The target was a response regulator from Burkholderiales.

Target sequence: MSLNPPRILLVEDEAIIAFDIFMQLKDLGYDAVGPVKTGERAIEAAGHLRPDLILMDIHLAGEMDGISAAQAIRTQFDLPCVFLSAFDGDATRERAMLAKPSGYLTKPFAECDLRTVIEDALANP

Starting nanobody, numbered sequentially along its chain: QLQLVESGGGLVQAGGSLRLSCTASGSASVMGWFRQGPGKEREFVASIDLSGGITYYADSVKGRFTISRDNAKNTLYLQMNSLKSEDTAVYYCAALEDSGSGFSPFHWGKGTRVTVSS

Here is the predicted structure of the unmutated complex.
């Protein structure tokens, strides 16, 4: 167990989903920050808050989607992202994997799956 | 700076009913209830999306608990019916603040204790 819990930024534009995930992060003992609703705000928050990991919903409010935001964050700050996805088609999943995410979760997911994907991502940033 | 104040907790007999209230000092996009029973981890109970009115319930409370909102009083309610001993917990109100800036800070209340006696 770390003396300082890992800081996890949540990027999710649907408020009820963000509420649920944010509480799961706190229950798992992480330093949960955010949530933010747009890719643009995610890039700003990544720079300002310096999270250890970003949980990034693929579909976001505004013009920038989560895949583009994750690519920008990796390029600008070298910070890892785990994608959160609804039940999407193969093309969206393929595009997401080209961004080389540190993990990929399909909503809905169990708290233990969230823990596992975060632990794996933090071990292999 | 959004503040949440819970009330309505107390001692109730199994099979009874209780209504919890949570008054918010500002605007929220989602509000909900969580609970923490003796020796247990905090668990989700119910939530409501304040823009569309969509509600969600944990399986353990479906059909027995009802979440609702009084917009005029900026107050969230949890009507708890057919209470069981396993419903004994501290109940916490929680909210995502509606700032309009793309940042929705999360807030907790201090909790209100519900004890269900057999």
């Amino acid at each position: 167990m770390s003396l300082n819990p890992p800081r996890i930024l949540l990027v999710e534009d649907e408020a009820i989903i963000a509420f649920d995930i944010f509480m799961q992060l706190k229950d798992l003992g992480y330093d949960a920050v955010g949530p933010v609703k747009t890719g643009e705000r995610a890039i700003e928050a990544a720079g300002h808050l310096r999270p250890d990991l970003i949980l990034m919903d693929i579909h976001l409010a505004g013009e920038m989607d989560g895949i583009s935001a994750a690519q920008a964050i990796r390029t600008q700050f070298d910070l890892p992202c785990v994608f959160l996805s609804a039940f999407d088609g193969d093309a969206t999943r393929e595009r997401a994997m080209l961004a080389k995410p540190s993990g990929y979760l399909t909503k809905p997911f169990a708290e233990c799956d969230l823990r596992t994907v975060i632990e794996d991502a933090l071990a292999n940033p | 700076q959004l503040q949440l104040v819970e009330s309505g907790g107390g001692l109730v007999q199994a099979g009874g009913s209780l209504r919890l209230s949570c008054t918010a000092s500002g605007s929220a996009s989602v509000m909900g209830w969580f609970r923490q029973g003796p020796g247990k981890e905090r668990e989700f109970v119910a939530s409501i999306d304040l823009s569309g009115g969509i509600t969600y319930y944990a399986d353990s409370v479906k059909g027995r608990f009802t979440i609702s909102r009084d917009n005029a009083k900026n107050t969230l309610y949890l009507q708890m019916n057919s209470l069981k001993s396993e419903d004994t917990a501290v109940y916490y109100c929680a909210a995502l603040e509606d700032s309009g800036s793309g940042f929705s800070p999360f807030h907790w209340g201090k909790g209100t204790r519900v004890t269900v006696s057999s």

All structures and changes in binding described here were computed, not measured.

The first step, V30L+S101Y, enlarged two binder side chains, in the binding loops CDR1 and CDR3 respectively. The starting nanobody had no reliable placement on the target, so no contacts could be assigned to Val30 or Ser101. After these mutations, the binder was predicted to hold the target more loosely than the parent sequence, meaning the best design so far. Its placement was also uncertain, leaving no structural explanation, and both mutations were dropped.

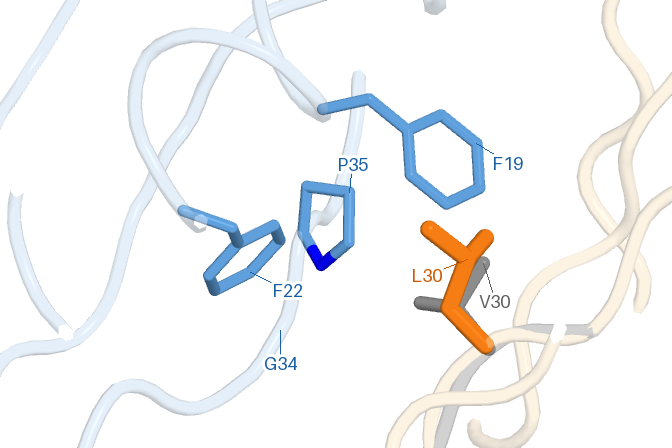
V30L is shown near target Phe19, Phe22, Gly34 and Pro35, with the old binder laid onto the new pose, the old side chain gray, the new one orange and target residues blue. Only one of the repeated predictions is pictured each time, with dashes for its possible hydrogen bonds; the text goes by what most predictions agree on, which may be fewer bonds.

S101R+F103I put a positive charge into CDR3 and exchanged an aromatic ring for a branched aliphatic group. Neither Ser101 nor Phe103 had known partners. Following this pair, the modelled binder bound more weakly. No dependable interface emerged to show why, and the parent sequence stood.

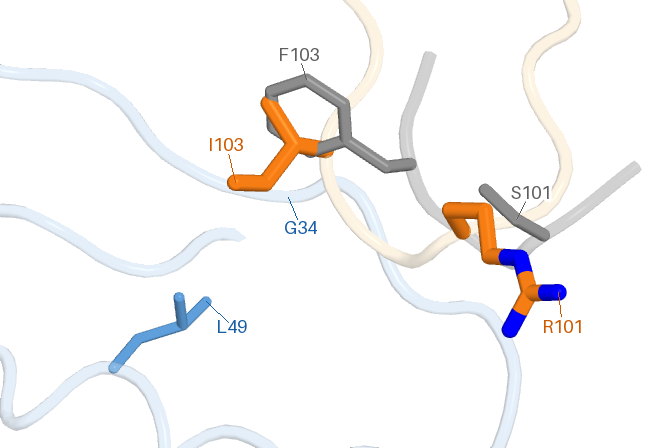
S101R+F103I is shown near target Gly34 and Leu49, with the old binder overlaid on the new pose.

L96I+F106Y made two conservative changes in CDR3, moving a branch point and adding a hydroxyl at positions whose contacts were undefined. The predicted effect on binding was unfavorable. The new side chains could not be located against the target either, and neither was kept.

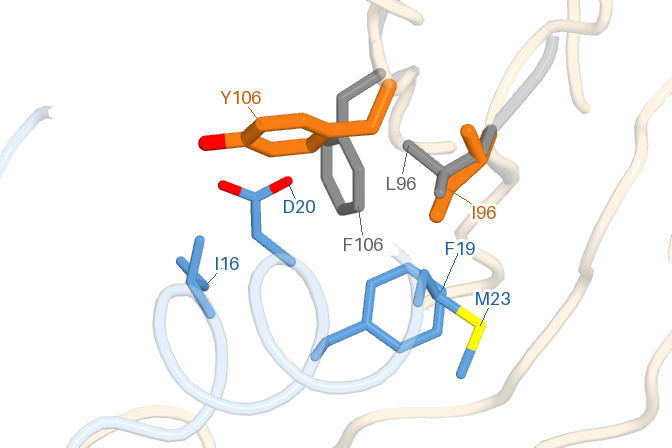
L96I+F106Y is shown with target Ile16, Phe19, Asp20 and Met23, the old binder superimposed on the new pose.

S29Q+F103R lengthened a polar residue in CDR1 and replaced a CDR3 ring with a cation. Ser29, like Phe103, had no assignable partner. After this step, the binder was expected to grip more loosely than the parent sequence. Its docking stayed unresolved, neither mutation could be singled out, and the pair was discarded.

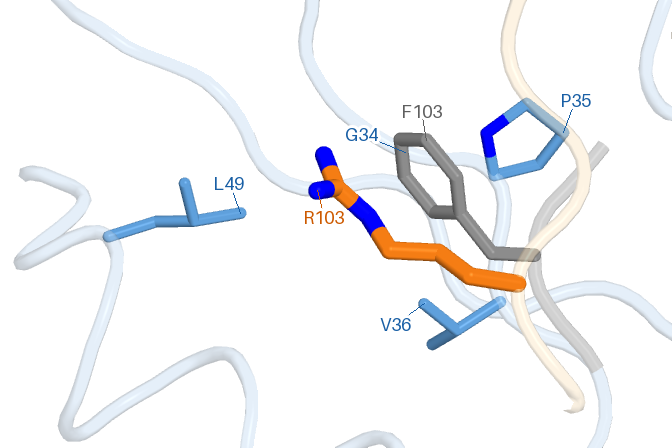
F103R is shown with target Gly34, Pro35, Val36 and Leu49.

F103V+F106Y altered both CDR3 phenylalanines, whose surroundings on the target were unknown, shrinking one and making the other more polar. Following these mutations, computed binding was weaker. There was no trustworthy pose to interpret, and the parent sequence was retained.

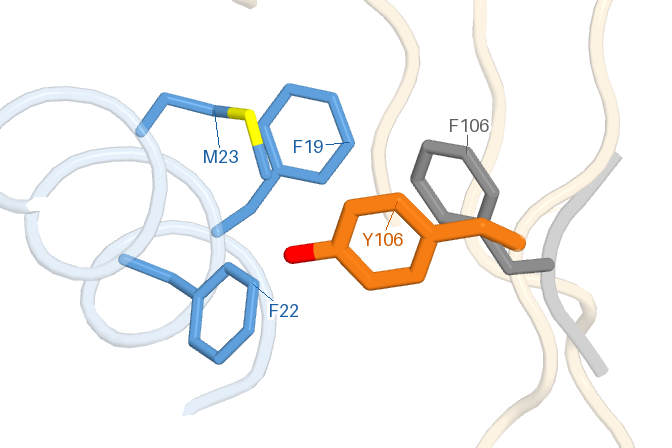
F106Y is shown near target Phe19, Phe22 and Met23, with the old binder laid onto the new pose.

V30D+I54W introduced an acid in CDR1 and a bulky indole in CDR2, replacing aliphatic residues with no established contacts. The modelled effect on binding was unfavorable. The variant's position on the target was too uncertain to suggest a cause, and it was set aside.

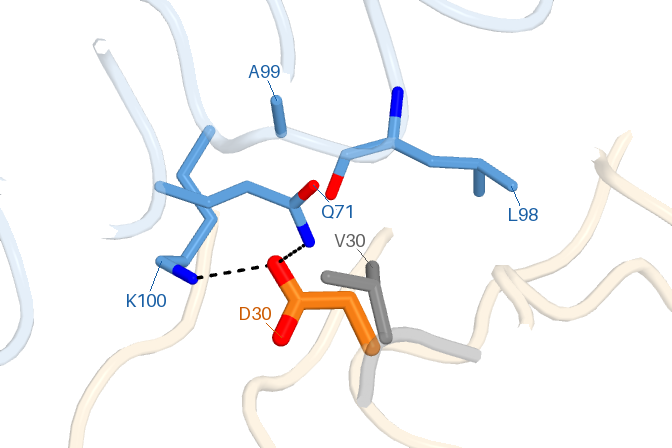
V30D is shown with target Gln71, Leu98, Ala99 and Lys100, the old binder overlaid on the new pose.

S29Y+G52D added an aromatic ring to CDR1 and a negative charge to CDR2, where the small Ser29 and Gly52 had no defined partners. After the change, the predicted hold was looser than that of the parent sequence. No reliable contacts were available to explain it, and the pair was not carried forward.

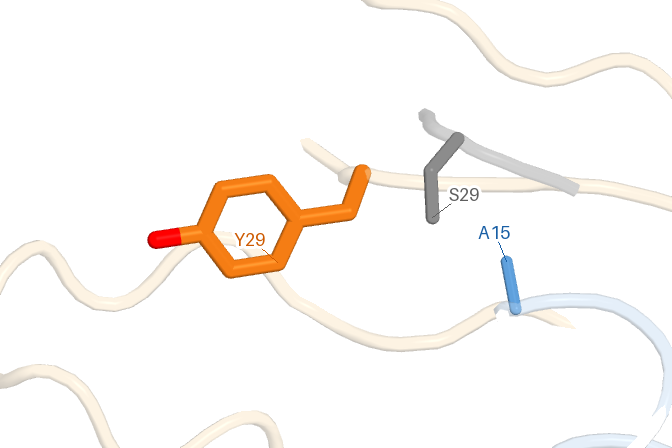
S29Y is shown beside target Ala15.

V30T+F103N swapped hydrophobic residues in CDR1 and CDR3, both still without assigned contacts, for neutral polar ones. Following this step, the nanobody was predicted to bind more weakly. Lost hydrophobic surface was a possible cause, but without a settled pose that remained a guess. The starting nanobody remained the parent sequence.

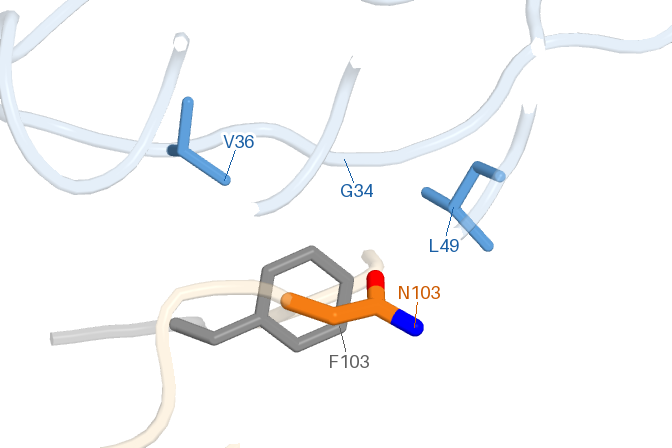
F103N is shown near target Gly34, Val36 and Leu49, with the old binder superimposed on the new pose.

G102F+F103R in effect moved a CDR3 phenylalanine one position earlier and put arginine in its former place. Neither Gly102 nor Phe103 had identifiable contacts. The predicted effect on binding was favorable, and this variant became the parent sequence.

The binder now had a well-defined pose. Its Phe102 lay against target Arg41, Glu44, Ala45, His48 and Leu49, along one helix, and formed a backbone-to-backbone hydrogen bond with Gly34 in a target loop. Binder Arg103 rested on target Val33 and made a salt bridge with Asp31, although it also came near the target's positively charged Arg7. The ring probably suited the nonpolar surface offered by alanine, leucine and the carbon portions of their neighbors, while arginine complemented the nearby acid. F103R had fared poorly alongside S29Q, but neither mutation was tested alone, so the gain belonged to the pair.

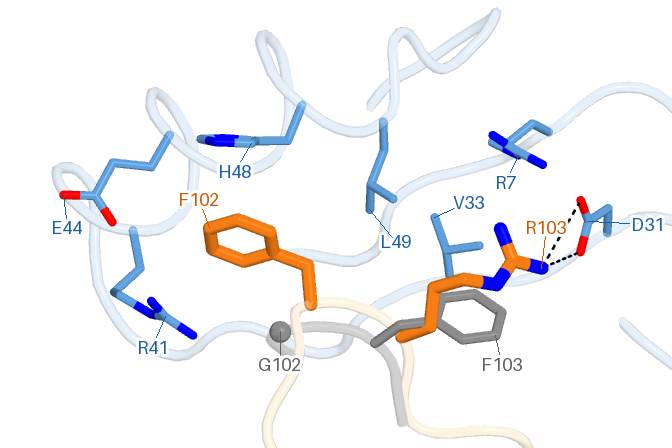
G102F+F103R is shown among target Arg7, Asp31, Val33, Arg41, Glu44, His48 and Leu49, with the old binder laid onto the new pose.

S29Y+I54S enlarged a CDR1 residue and made a CDR2 residue small and polar. Neither Ser29 nor Ile54 had touched the target consistently. After these mutations, the binder was predicted to hold on far more tightly than the parent sequence, and both were carried forward.

Binder Tyr29 packed against target Ala15 and Pro35, while Ser54 only grazed target Ile16. Contacts shifted elsewhere too. Binder Asp49 gained target Ala15, binder Phe106 traded target Phe22 for Met23 and Lys26, and binder Arg42 lost its packing against Met23. Aromatic rings sit well against proline, which made Tyr29 a plausible contributor, though its share could not be separated from that of Ser54. S29Y had also been part of a losing pair with G52D, so any benefit seemed to depend on the accompanying mutation or on an already anchored CDR3.

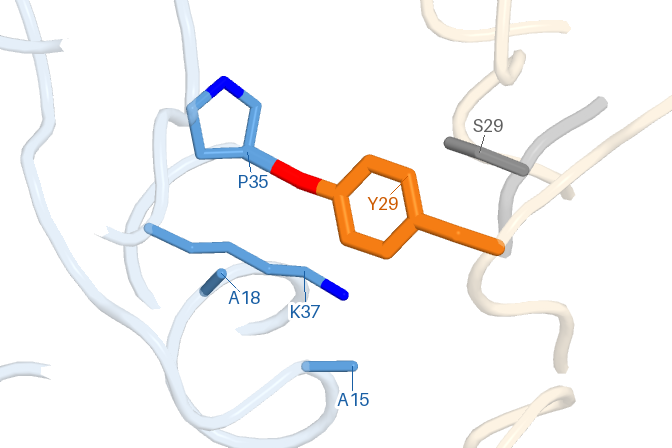
S29Y is shown with target Ala15, Ala18, Pro35 and Lys37.

S101G+F102D removed one CDR3 side chain and made the next acidic. Ser101 had just brushed target Arg41, whereas Phe102 had covered the helical patch from Arg41 to Leu49 and bonded through its backbone to target Gly34. The computed effect on binding was strongly unfavorable. The binder could no longer be placed reliably, and the pair was rejected. A short carboxylate was probably a poor substitute for the ring, being costly to bury and liable to repulsion by target Glu44, and glycine may also have loosened the loop.

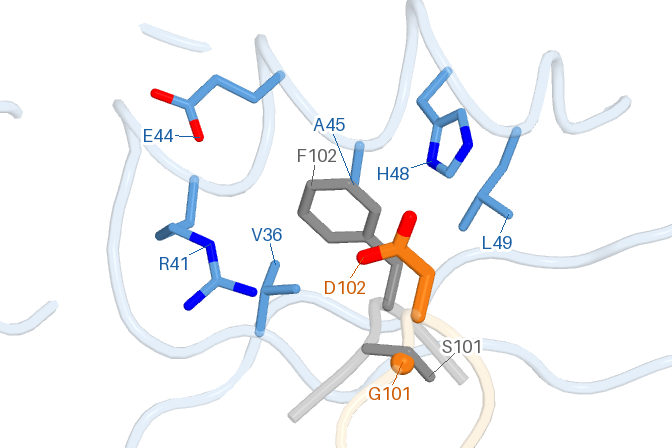
S101G+F102D is shown with target Val36, Arg41, Glu44, Ala45, His48 and Leu49.

F106L changed a single CDR3 residue, whose ring had lain against target Phe19, Met23 and Lys26. Following this mutation, the modelled binder bound more strongly, and it became the parent sequence. Leu106 retained only the contact with Met23, so the contacts alone did not explain the gain. Perhaps the smaller hydrophobic side chain fitted against this helix with less strain.

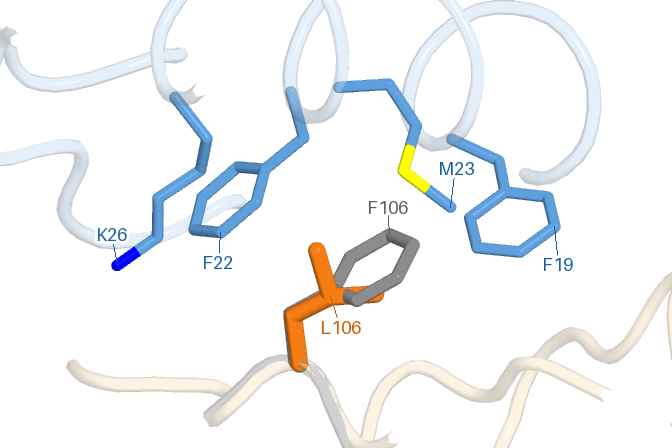
F106L is shown with target Phe19, Phe22, Met23 and Lys26.

D98Y replaced a CDR3 acid that had no persistent contact with the target. The predicted effect on binding was strongly unfavorable, and Asp98 stayed. Tyr98 made no lasting contact either, so the interface gave no direct explanation. The aspartate may have supported the loop's shape or contributed through its charge.

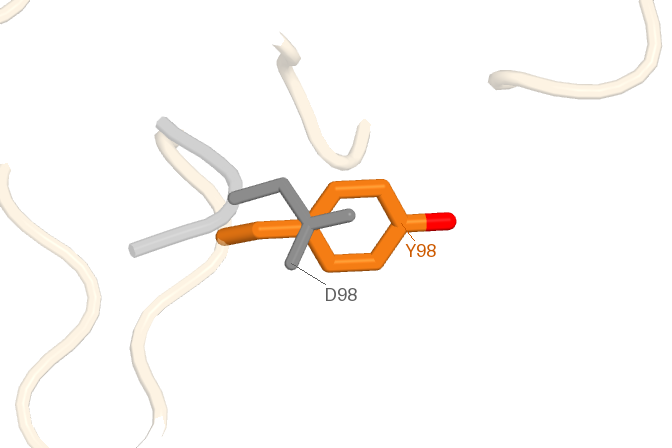
D98Y is shown with no target residue close enough to be drawn.

A95V added bulk at the base of CDR3, where Ala95 had made glancing contact with target Phe19. After this mutation, the binder was expected to hold on more loosely than the parent sequence, and alanine was kept. Despite its size, Val95 had no stable target contact. Its branched side chain may have disturbed the loop base instead of filling space at the interface.

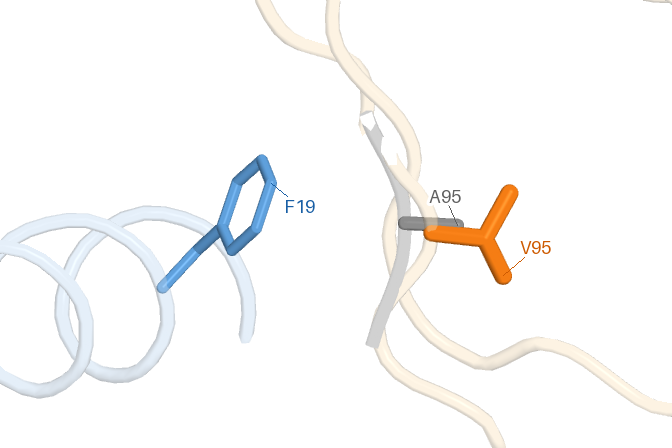
A95V is shown beside target Phe19.

Y56R+L96N placed a charge just beyond CDR2 and an amide in CDR3. Binder Tyr56 had rested on target Ile16, and binder Leu96 on target Phe19, Phe22 and Pro35. Following these mutations, predicted binding was far weaker. The defined pose disappeared, and the parent sequence was kept. Both replacements probably matched those nonpolar partners poorly, since charged and amide groups gain little there in return for shedding water, but their separate costs were unknown.

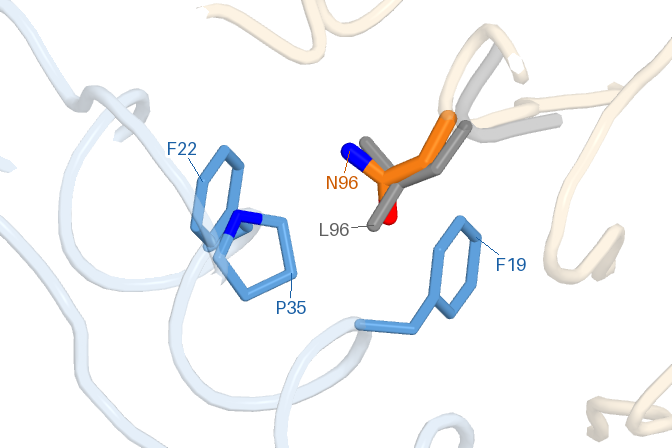
L96N is shown with target Phe19, Phe22 and Pro35.

V30M+F102H lengthened a CDR1 side chain and made a CDR3 ring smaller and more polar. Val30 had touched target Ala15 and Phe19, while Phe102 had occupied its helical patch and hydrogen-bonded to target Gly34. The modelled effect on binding was strongly unfavorable. No dependable pose remained, and both mutations were dropped. Methionine may have crowded its site, histidine may have been too polar for the patch, or both.

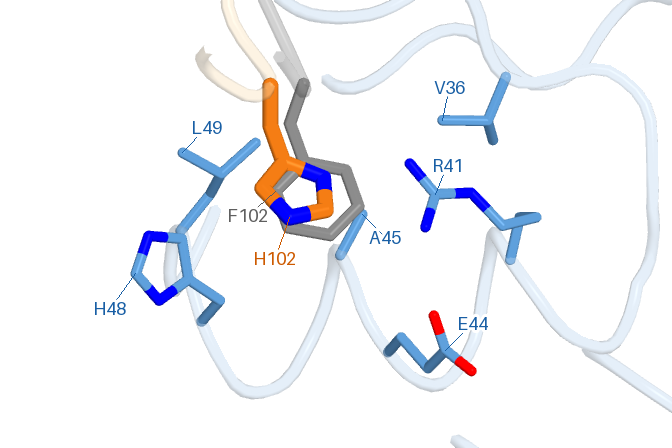
F102H is shown with target Val36, Arg41, Glu44, Ala45, His48 and Leu49.

V30T+A95G exchanged a methyl for a hydroxyl in CDR1 and removed a methyl from CDR3. Val30 had sat against target Ala15 and Phe19, and Ala95 had lightly touched the same phenylalanine. After this step, the predicted hold was far looser than that of the parent sequence, which was retained. The binder adopted a different pose, in which Thr30 met target Ile16, Phe19 and Asp20 and hydrogen-bonded to Asp20, while Gly95 had no consistent partner. The new hydrogen bond apparently did not compensate for the altered packing or a more flexible loop base.

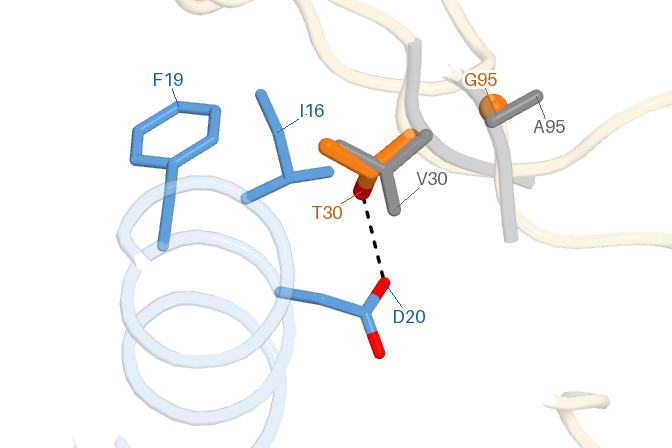
V30T+A95G is shown near target Ile16, Phe19 and Asp20, with the old binder overlaid on the new pose.

The best design overall carried S29Y+I54S+G102F+F103R+F106L. It had a confidently modelled interface and was predicted to bind far better than the starting nanobody.

Final sequence: QLQLVESGGGLVQAGGSLRLSCTASGSAYVMGWFRQGPGKEREFVASIDLSGGSTYYADSVKGRFTISRDNAKNTLYLQMNSLKSEDTAVYYCAALEDSGSFRSPLHWGKGTRVTVSS

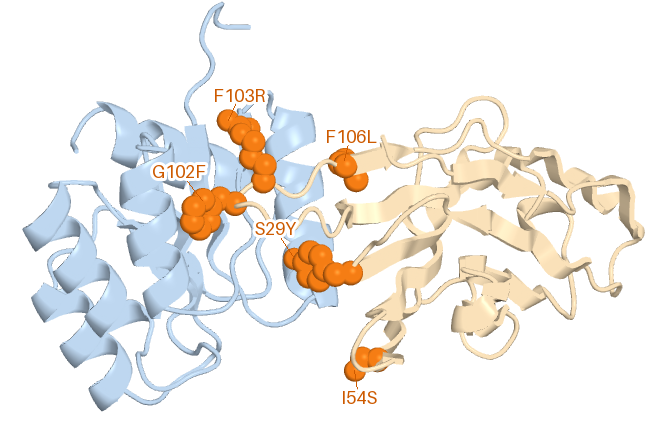
The whole final complex is shown with the target pale blue, the binder pale orange and the side chains that differ from the start as orange spheres.

The predictions favored a binder that covered two neighboring helical surfaces of the target and the strand and loop between them. On one side, they favored a nonpolar ring at binder position 102, against the helix from Arg41 to Leu49, together with arginine at 103, reaching target Asp31. The backbones of binder Phe102 and Ser104 both hydrogen-bonded to target Gly34. An aromatic Tyr29, favored in combination with a small Ser54, ended up against target Pro35 and Lys37.

On the other side, the predictions favored modestly sized hydrophobic residues: Val30 against target Ala15 and Phe19, Leu96 against Phe19, Phe22 and Pro35, and leucine rather than phenylalanine at 106 against Met23. Binder Tyr56 covered target Ile16, and binder Phe34, Ser47, Asp49 and Trp108 completed the packing along this helix, with binder Arg42 forming a salt bridge to target Asp27. Those last five binder positions were never varied.

The predictions disfavored variants with polar or charged replacements at binder positions 30, 96 and 102, methionine at 30 or arginine at 56, although all of these were tested only in pairs. Single mutations argued for keeping a small alanine at 95 and for retaining Asp98 despite its lack of steady target contact. Overall, they favored preserving a close nonpolar fit, and neither extra bulk nor a new hydrogen bond guaranteed a gain.